# Designing a minibinder for an AlpA family transcriptional regulator

The target was an AlpA family transcriptional regulator from Burkholderiaceae.

Target sequence: MHPVISSLGTNLTDDRHLRPNAAAEYLGIGLSTLFKYAKYDPTFPKGIKLSTKCTVYSMRSLAEWVHSKRAA

Starting binder: SLSGFLRPARRAIARIRSRRARRFARNYLAQFEGIDEEDMIDEMANSLIRKARRRFGRRAAREVRRAMRSAAEEYGVEFEPEEPED

Folding the sequences together gives this model.
Amino acid sequence: MHPVISSLGTNLTDDRHLRPNAAAEYLGIGLSTLFKYAKYDPTFPKGIKLSTKCTVYSMRSLAEWVHSKRAA
Amino acid sequence: SLSGFLRPARRAIARIRSRRARRFARNYLAQFEGIDEEDMIDEMANSLIRKARRRFGRRAAREVRRAMRSAAEEYGVEFEPEEPED
């Protein structure tokens, strides 16, 4: 996917990445619920493994996933 | 794996003196059954310590922290649980 830069300066570098606890808070769900979606729901955004002890989620991807649930 | 960590974690929280904190911790850990991601142990443990602090105070949270440290030592993972907030 190409970066999109508008006259307002918006681009992909504005995306934030969230640790699991922060991702759960952003979605308004419990941490265990987040992990269950990550394991069992194939539509849930894949975590990005920065290391063996650090997984993060794109905030944009989480928002898109929530929107897809509304359309379902 | 996180599920492998739960066994020593359950043993350790059984020694928590505060009955309400012990029950809360037991119920919280049960929510993570079947989750195998080892890189989530610290996120779960620190979340539990923070929740215990908010609900039962610093003393109870320290008991939970002690239990998580004990479980980490038994399981063999390098992890230092967060100190509860004042």
């Amino acid at each position: 996917m190409h970066p999109v830069i508008s006259s307002l300066g918006t681009n992909l570098t504005d995306d934030r990445h969230l640790r699991p606890n922060a991702a759960a808070e952003y979605l308004g769900i419990g941490l265990s619920t987040l992990f269950k979606y990550a394991k069992y729901d194939p539509t849930f955004p894949k975590g990005i493994k920065l290391s063996t002890k650090c997984t993060v989620y794109s905030m944009r991807s989480l928002a898109e996933w929530v929107h897809s649930k509304r359309a379902a | 794996s996180l599920s492998g960590f739960l066994r020593p974690a359950r043993r350790a929280i059984a020694r928590i003196r505060s009955r309400r904190a012990r029950r809360f911790a037991r119920n919280y850990l049960a929510q993570f059954e079947g989750i195998d991601e080892e890189d989530m142990i610290d996120e779960m443990a620190n979340s539990l310590i923070r929740k215990a602090r908010r609900r039962f105070g610093r003393r109870a949270a320290r008991e939970v922290r002690r239990a998580m440290r004990s479980a980490a030592e038994e399981y063999g993972v390098e992890f230092e649980p967060e100190e509860p907030e004042d």

All structures and binding effects here are model predictions, and experiments might show something different.

## Helices 2 and 3 of the binder

With F32T+D39Q in place, predicted binding fell relative to the starting design, the first parent sequence. The binder's Phe32, in helix 2, had rested against the target's Leu31, Ser32 and Phe35. Its Asp39, in helix 3, had a salt bridge to target Lys49, a hydrogen bond to Thr55 and contact with Lys53. The mutant could not be placed reliably, and losing either the ring or the charge might have been responsible.

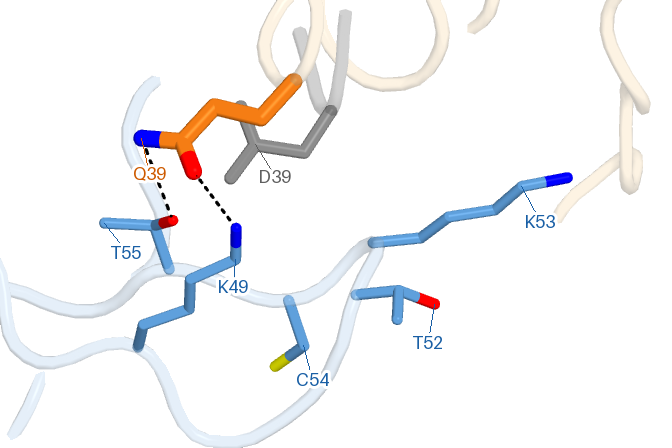
D39Q near target Lys49, Lys53 and Thr55, with the old side chain gray, the new one orange and target residues blue. Only one of the repeated predictions is pictured each time, with dashes for its possible hydrogen bonds; only those that persist from model to model count as bonds in the text.

Next came M40Y+E43L, for which the predicted outcome was a loss of affinity. In binder helix 3, Met40 had touched the target's Pro20, Phe35 and Thr55, while Glu43 lay against Pro20, paired with Arg19 and hydrogen-bonded to Asn21. Leucine cannot supply those polar side-chain bonds, and tyrosine is bulkier than methionine. No dependable complex emerged to distinguish these explanations.

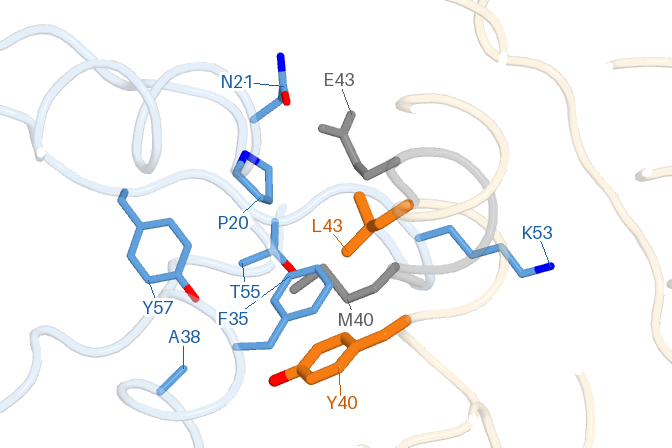
E43L and M40Y near target Pro20, Asn21, Phe35 and Thr55.

F32L left the binder's modelled hold looser than the parent's, with no trustworthy binding arrangement. This single change suggested that hydrophobicity alone was insufficient: the target's Leu31, Ser32 and Phe35 seemed to prefer a broad, flat ring.

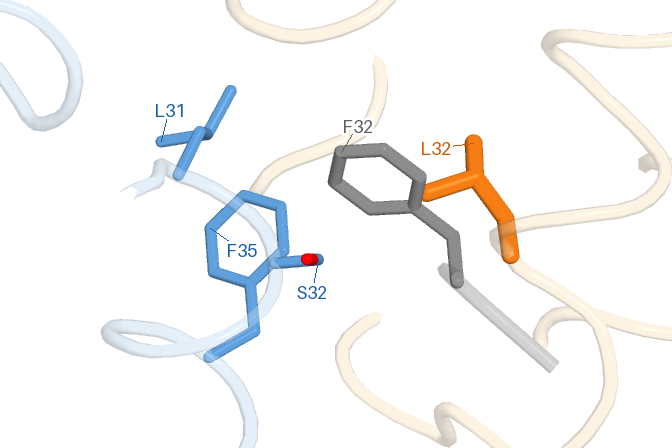
F32L beside target Leu31, Ser32 and Phe35.

## The binder's tail and acidic face

With E73R+E78Q, predicted binding rose, and this mutant became the parent sequence. Binder position 73, in helix 4, had no lasting target contact before or after. In the tail, Glu78 had only grazed the target's Lys53, whereas Gln78 made a backbone hydrogen bond with it. The binder's Asp42 also switched its salt bridge from target Arg19 to Lys53. The new bond may have helped, but neither change was tested alone.

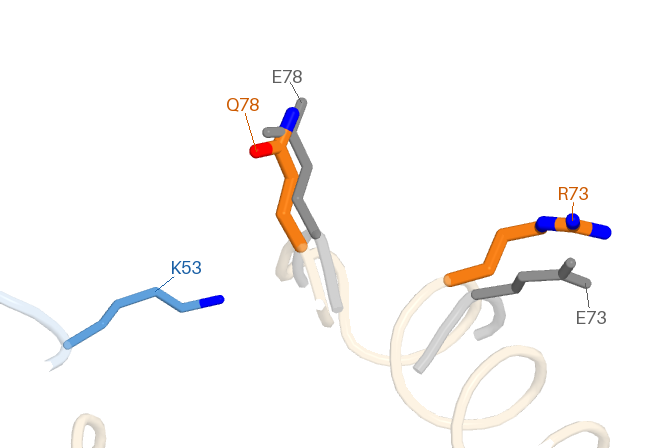
E78Q and E73R, with target Lys53.

For D39E+E43D, the prediction was essentially no change in affinity, and the parent was kept. The binder's longer Glu39 only brushed the target residues that Asp39 had engaged. Its shorter Asp43 retained target Arg19 and Pro20 but lost the hydrogen bonding to Asn21. Preserving both charges may have cushioned these losses, though the contacts did not explain the level result.

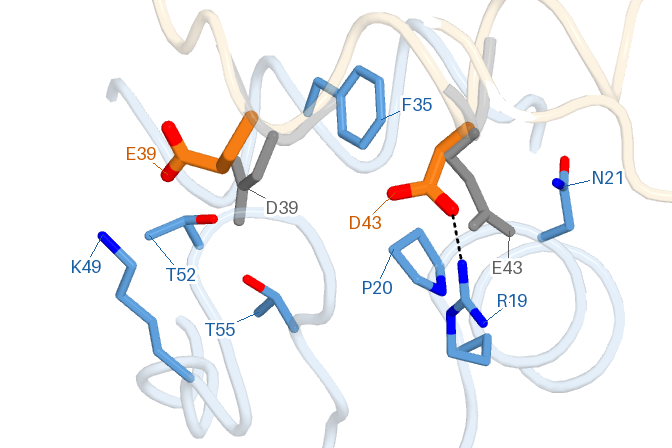
E43D and D39E near target Arg19, Pro20, Asn21, Lys49 and Thr55.

## The loop between helices 2 and 3, and its flanks

G34F tightened the predicted hold and was carried forward. Gly34, in the binder's loop, had offered just a backbone hydrogen bond to the target's Lys39. Phe34 kept it and laid its ring against target Phe35, Lys36 and Tyr40. Covering these aromatic rings and the lysine's hydrocarbon stem probably outweighed the contacts lost by the binder's Leu2 and Gln31.

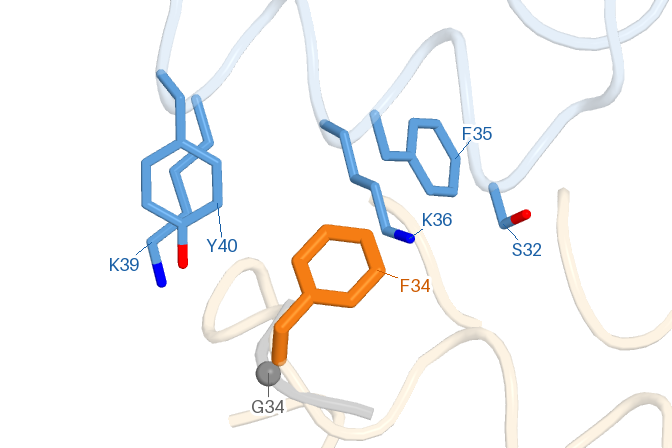
G34F among target Phe35, Lys36, Lys39 and Tyr40.

With M40I+S47Y, computed binding fell sharply, and the parent stayed. In helix 3, the binder's Met40 had nestled against target Pro20, Phe35 and Thr55, and Ser47 had hydrogen-bonded to Asn21. Branched isoleucine or bulky tyrosine could have spoiled the fit, but the mutant's position was too uncertain to tell.

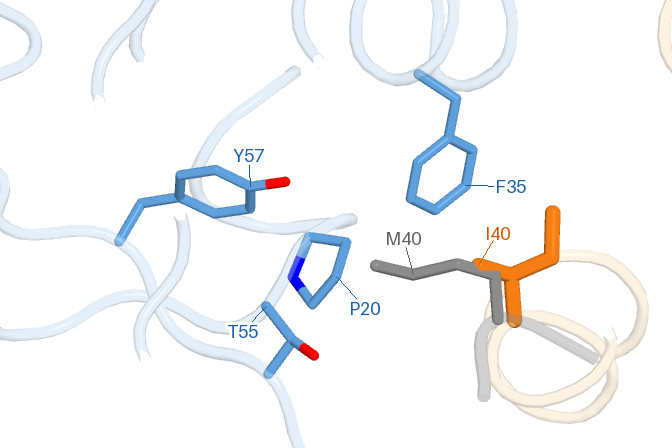
M40I near target Pro20, Phe35, Thr55 and Tyr57.

Q31E+I35T+E37R brought a predicted gain of affinity and became the new parent. The binder's Glu31 preserved the hydrogen bond from helix 2 to target Ser32. In the loop, Thr35 gave up isoleucine's contact with target Phe35 and barely reached Lys39. Glu37 had skimmed target Lys49, while Arg37 lightly touched Ala38, Thr55 and Tyr57. Elsewhere, the binder's Phe34 added packing against target Lys39 and Asp42 returned to Arg19, but Asp36 and Gln78 lost their bonds. No single change could be credited.

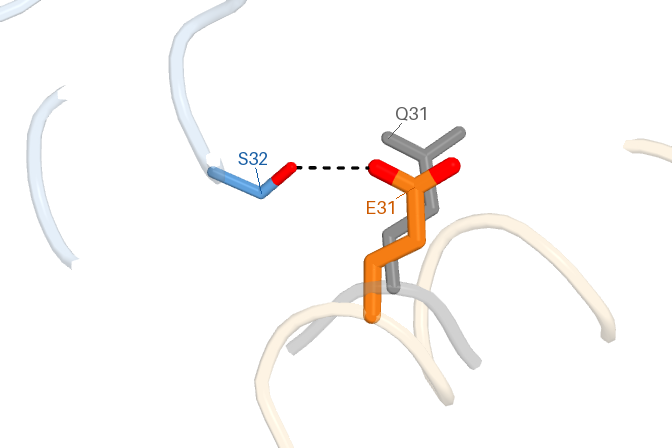
Q31E beside target Ser32.

## Helix 1 and the contacts around target Lys53

G4E+P8A loosened the modelled hold and was set aside. Both positions lay in binder helix 1, without persistent target contact in parent or mutant, so the contacts offered no explanation.

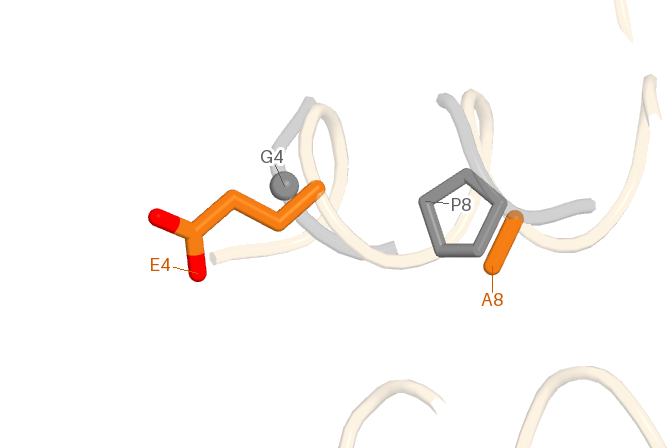
G4E and P8A, with no target residue close enough to be drawn.

With D39L+M44W, predicted binding dropped steeply, and no credible complex was found. The binder's Asp39 had touched target Lys53 and hydrogen-bonded to Thr55, a polar setting that leucine probably suited poorly. Met44, also in binder helix 3, had only brushed target Leu31, and a large tryptophan there might have caused crowding.

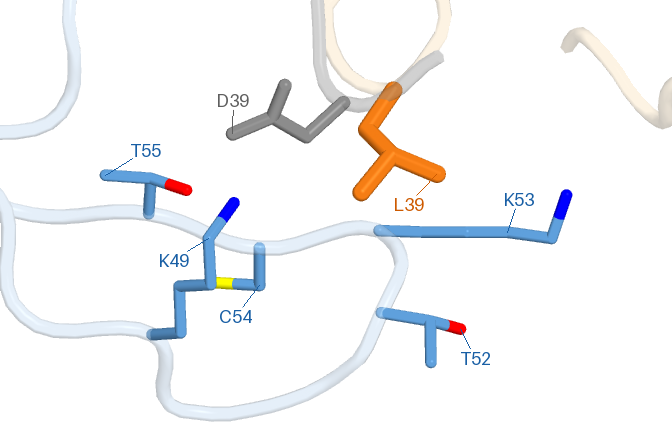
D39L near target Lys49, Lys53 and Thr55.

For G4E+L6F, the predicted outcome was a large gain of affinity, making it the parent sequence. Neither helix 1 position held a steady target contact before or after. Elsewhere, the binder's Arg37, Arg50 and Gln78 gained hydrogen bonds to target Tyr57, Asn21 and Lys53, respectively, while Asp42 lost its bridge to Arg19. The effect was presumably indirect, perhaps through the binder's own packing. G4E had also appeared in the preceding helix 1 mutant, which pointed toward L6F, but L6F was never tested alone.

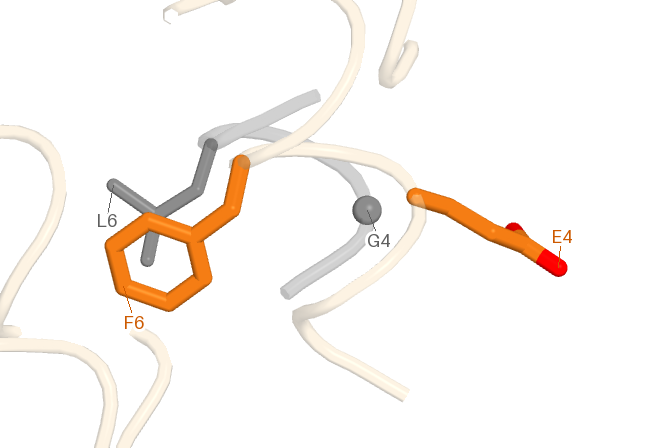
G4E and L6F, with no target residue near enough to be shown.

D39L+Q78W left the predicted hold far looser than the new parent's, with no reliable placement. The binder's Asp39 had leaned on target Lys53, and Gln78 had made a backbone hydrogen bond with the same lysine. Both mutants containing Leu39 fared badly, consistent with a preference for an acid there, although each carried a second change.

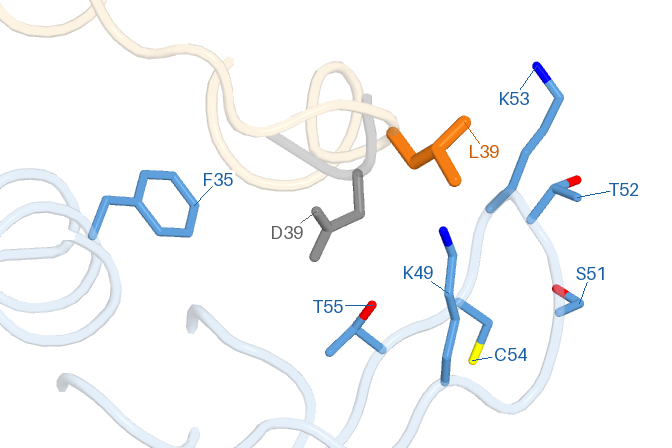
D39L near target Lys49, Thr52, Lys53 and Thr55.

## Around the target's Phe35

With R37H, modelled binding fell heavily. In the parent, the binder's Arg37 lay against target Phe35 and hydrogen-bonded to Tyr57. His37 did neither and merely grazed Lys49, while the binder's Phe34 lost contact with target Tyr40. Arginine's long reach and hydrogen-bonding tip probably let it serve both aromatic residues at once.

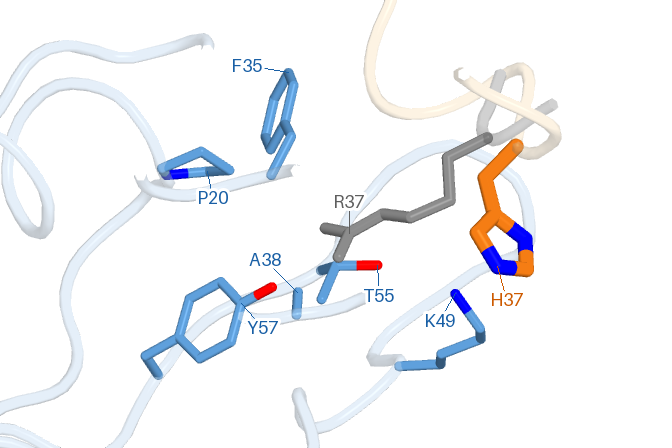
R37H near target Phe35, Lys49 and Tyr57.

E31P+F32Y+E82D gave a large predicted loss of affinity and no convincing complex. The binder's Glu31 had bonded to target Ser32, Phe32 had covered Leu31, Ser32 and Phe35, and Glu82 in the tail had paired with Arg19. Proline could have distorted helix 2, tyrosine added a hydroxyl to a largely nonpolar contact, and aspartate shortened the tail's reach. Their effects could not be separated.

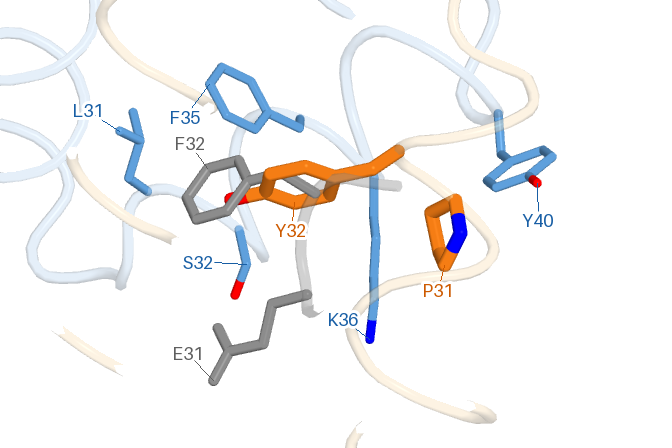
F32Y and E31P near target Leu31, Ser32, Phe35 and Lys36.

M40Y, now on its own, made the computed hold much looser. Like methionine, the binder's Tyr40 touched target Phe35, but its neighbors suffered. Binder Arg37 lost target Phe35 and Tyr57 and ended up near the like-charged Lys49, and binder Phe34 lost Tyr40. The rigid ring apparently displaced the loop, showing how a change can keep its own contact while disrupting others.

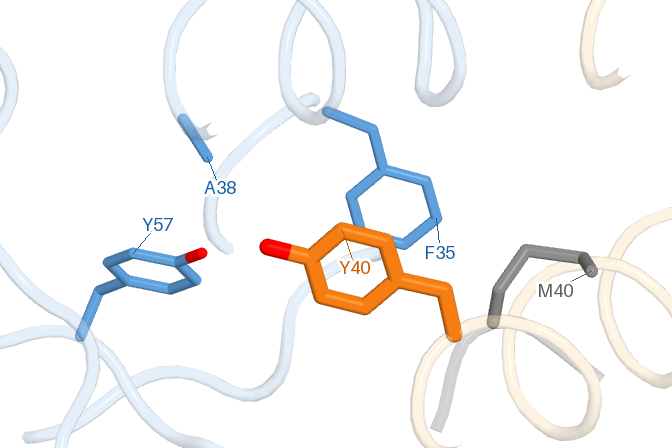
M40Y beside target Phe35, Ala38 and Tyr57.

## Near the target's Arg19 and Lys53

With E43D+S47A, predicted binding fell a long way. The binder's Asp43 kept target Arg19 and Pro20 but lost Glu43's hydrogen bonds to Asn21. Ala47, like serine, only skimmed target Asn21 and Leu31, and binder Phe34 again lost Tyr40. The shorter acid was a plausible cause, but E43D had been tolerated alongside D39E in an earlier parent, so its cost may depend on context, or S47A may have contributed.

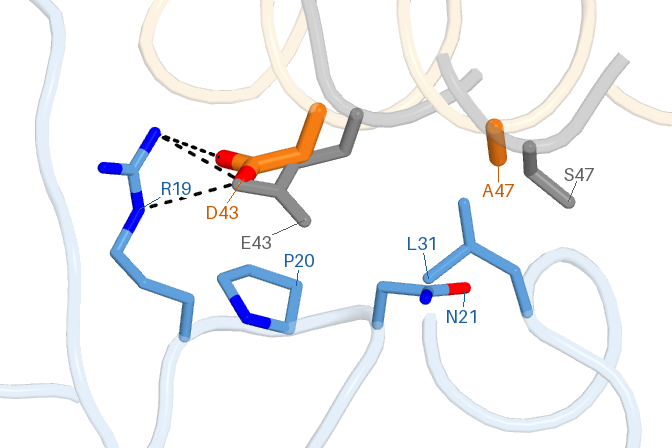
E43D and S47A near target Arg19, Pro20, Asn21 and Leu31.

For M40R+V77L, the prediction was a severe loss of affinity, with the binder's placement unresolved. Its Met40 had rested on target Phe35, while Val77 in the tail had scarcely met Lys53. A positive charge at position 40, close to the binder's own Arg37, seemed the likelier problem, though it was not isolated.

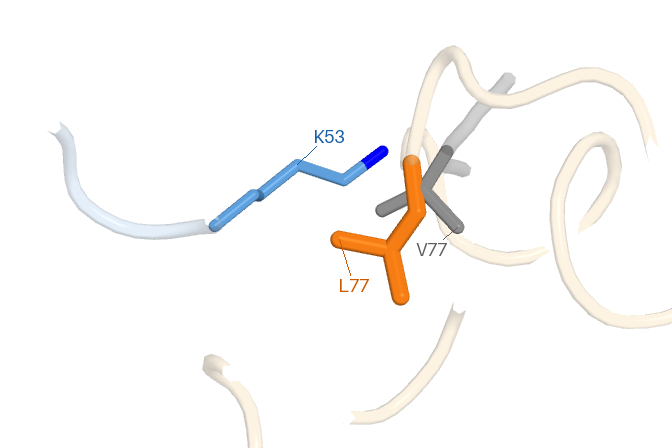
V77L laid onto the parent's pose, beside target Lys53.

V77I+E82R left the predicted hold far weaker than the parent's. The binder's Ile77 lost valine's faint contact with target Lys53. Arg82 still touched target Arg19, but replaced Glu82's salt bridge with a meeting of like charges, a likely source of repulsion. Binder Phe34 also lost target Tyr40, and Arg37 lost Phe35 and Tyr57.

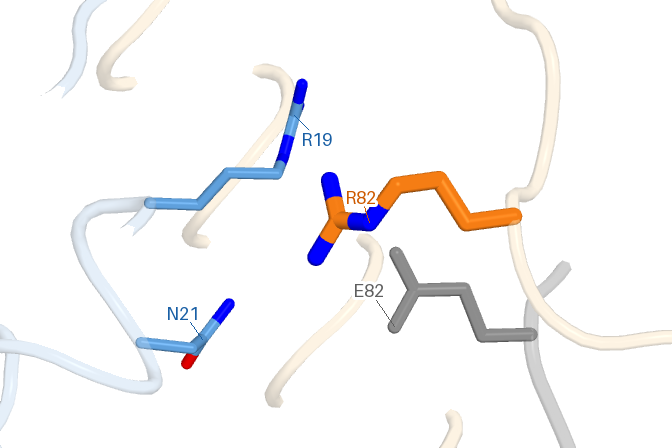
E82R beside target Arg19 and Asn21.

## What this target wants from a binder

The best design overall was the parent established by G4E+L6F. It carried G4E+L6F+Q31E+G34F+I35T+E37R+E73R+E78Q, had a confidently modelled interface and was predicted to bind far better than the start.

Final binder: SLSEFFRPARRAIARIRSRRARRFARNYLAEFEFTDREDMIDEMANSLIRKARRRFGRRAAREVRRAMRSAAREYGVQFEPEEPED

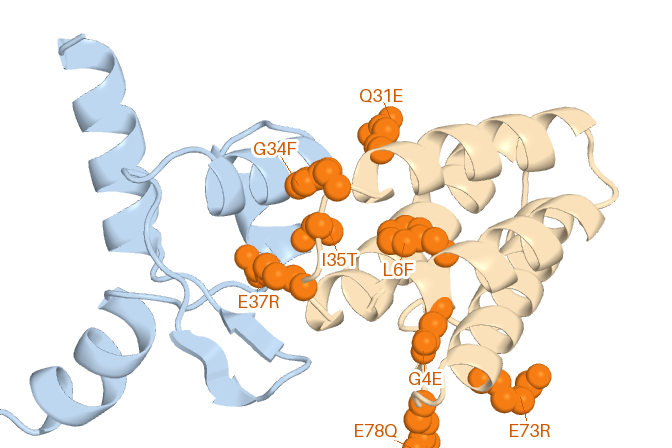
The final complex, with the target pale blue, the binder pale orange and side chains that differ from the start shown as orange spheres.

The predictions favored surrounding the target's Phe35 with phenylalanines at binder positions 32 and 34, a flexible methionine at 40, and an arginine at 37 that also reached target Tyr57. Single changes supported each of these choices.

Around that core they favored polar partners, on less direct evidence. Binder Glu43 engaged target Arg19, Pro20 and Asn21, with Glu82 also pairing with Arg19 and Arg50 bonding to Asn21. Binder Asp39 and Gln78 met target Lys53, and Glu31 bonded to Ser32. Changes away from the interface also mattered, so the Glu4 and Phe6 pair in binder helix 1 was worth keeping.

The predictions disfavored leucine at binder position 32, histidine at 37 and tyrosine at 40. Mutants with combined changes also argued against removing the acids at 39 and 43, or placing a positive charge opposite the target's Arg19.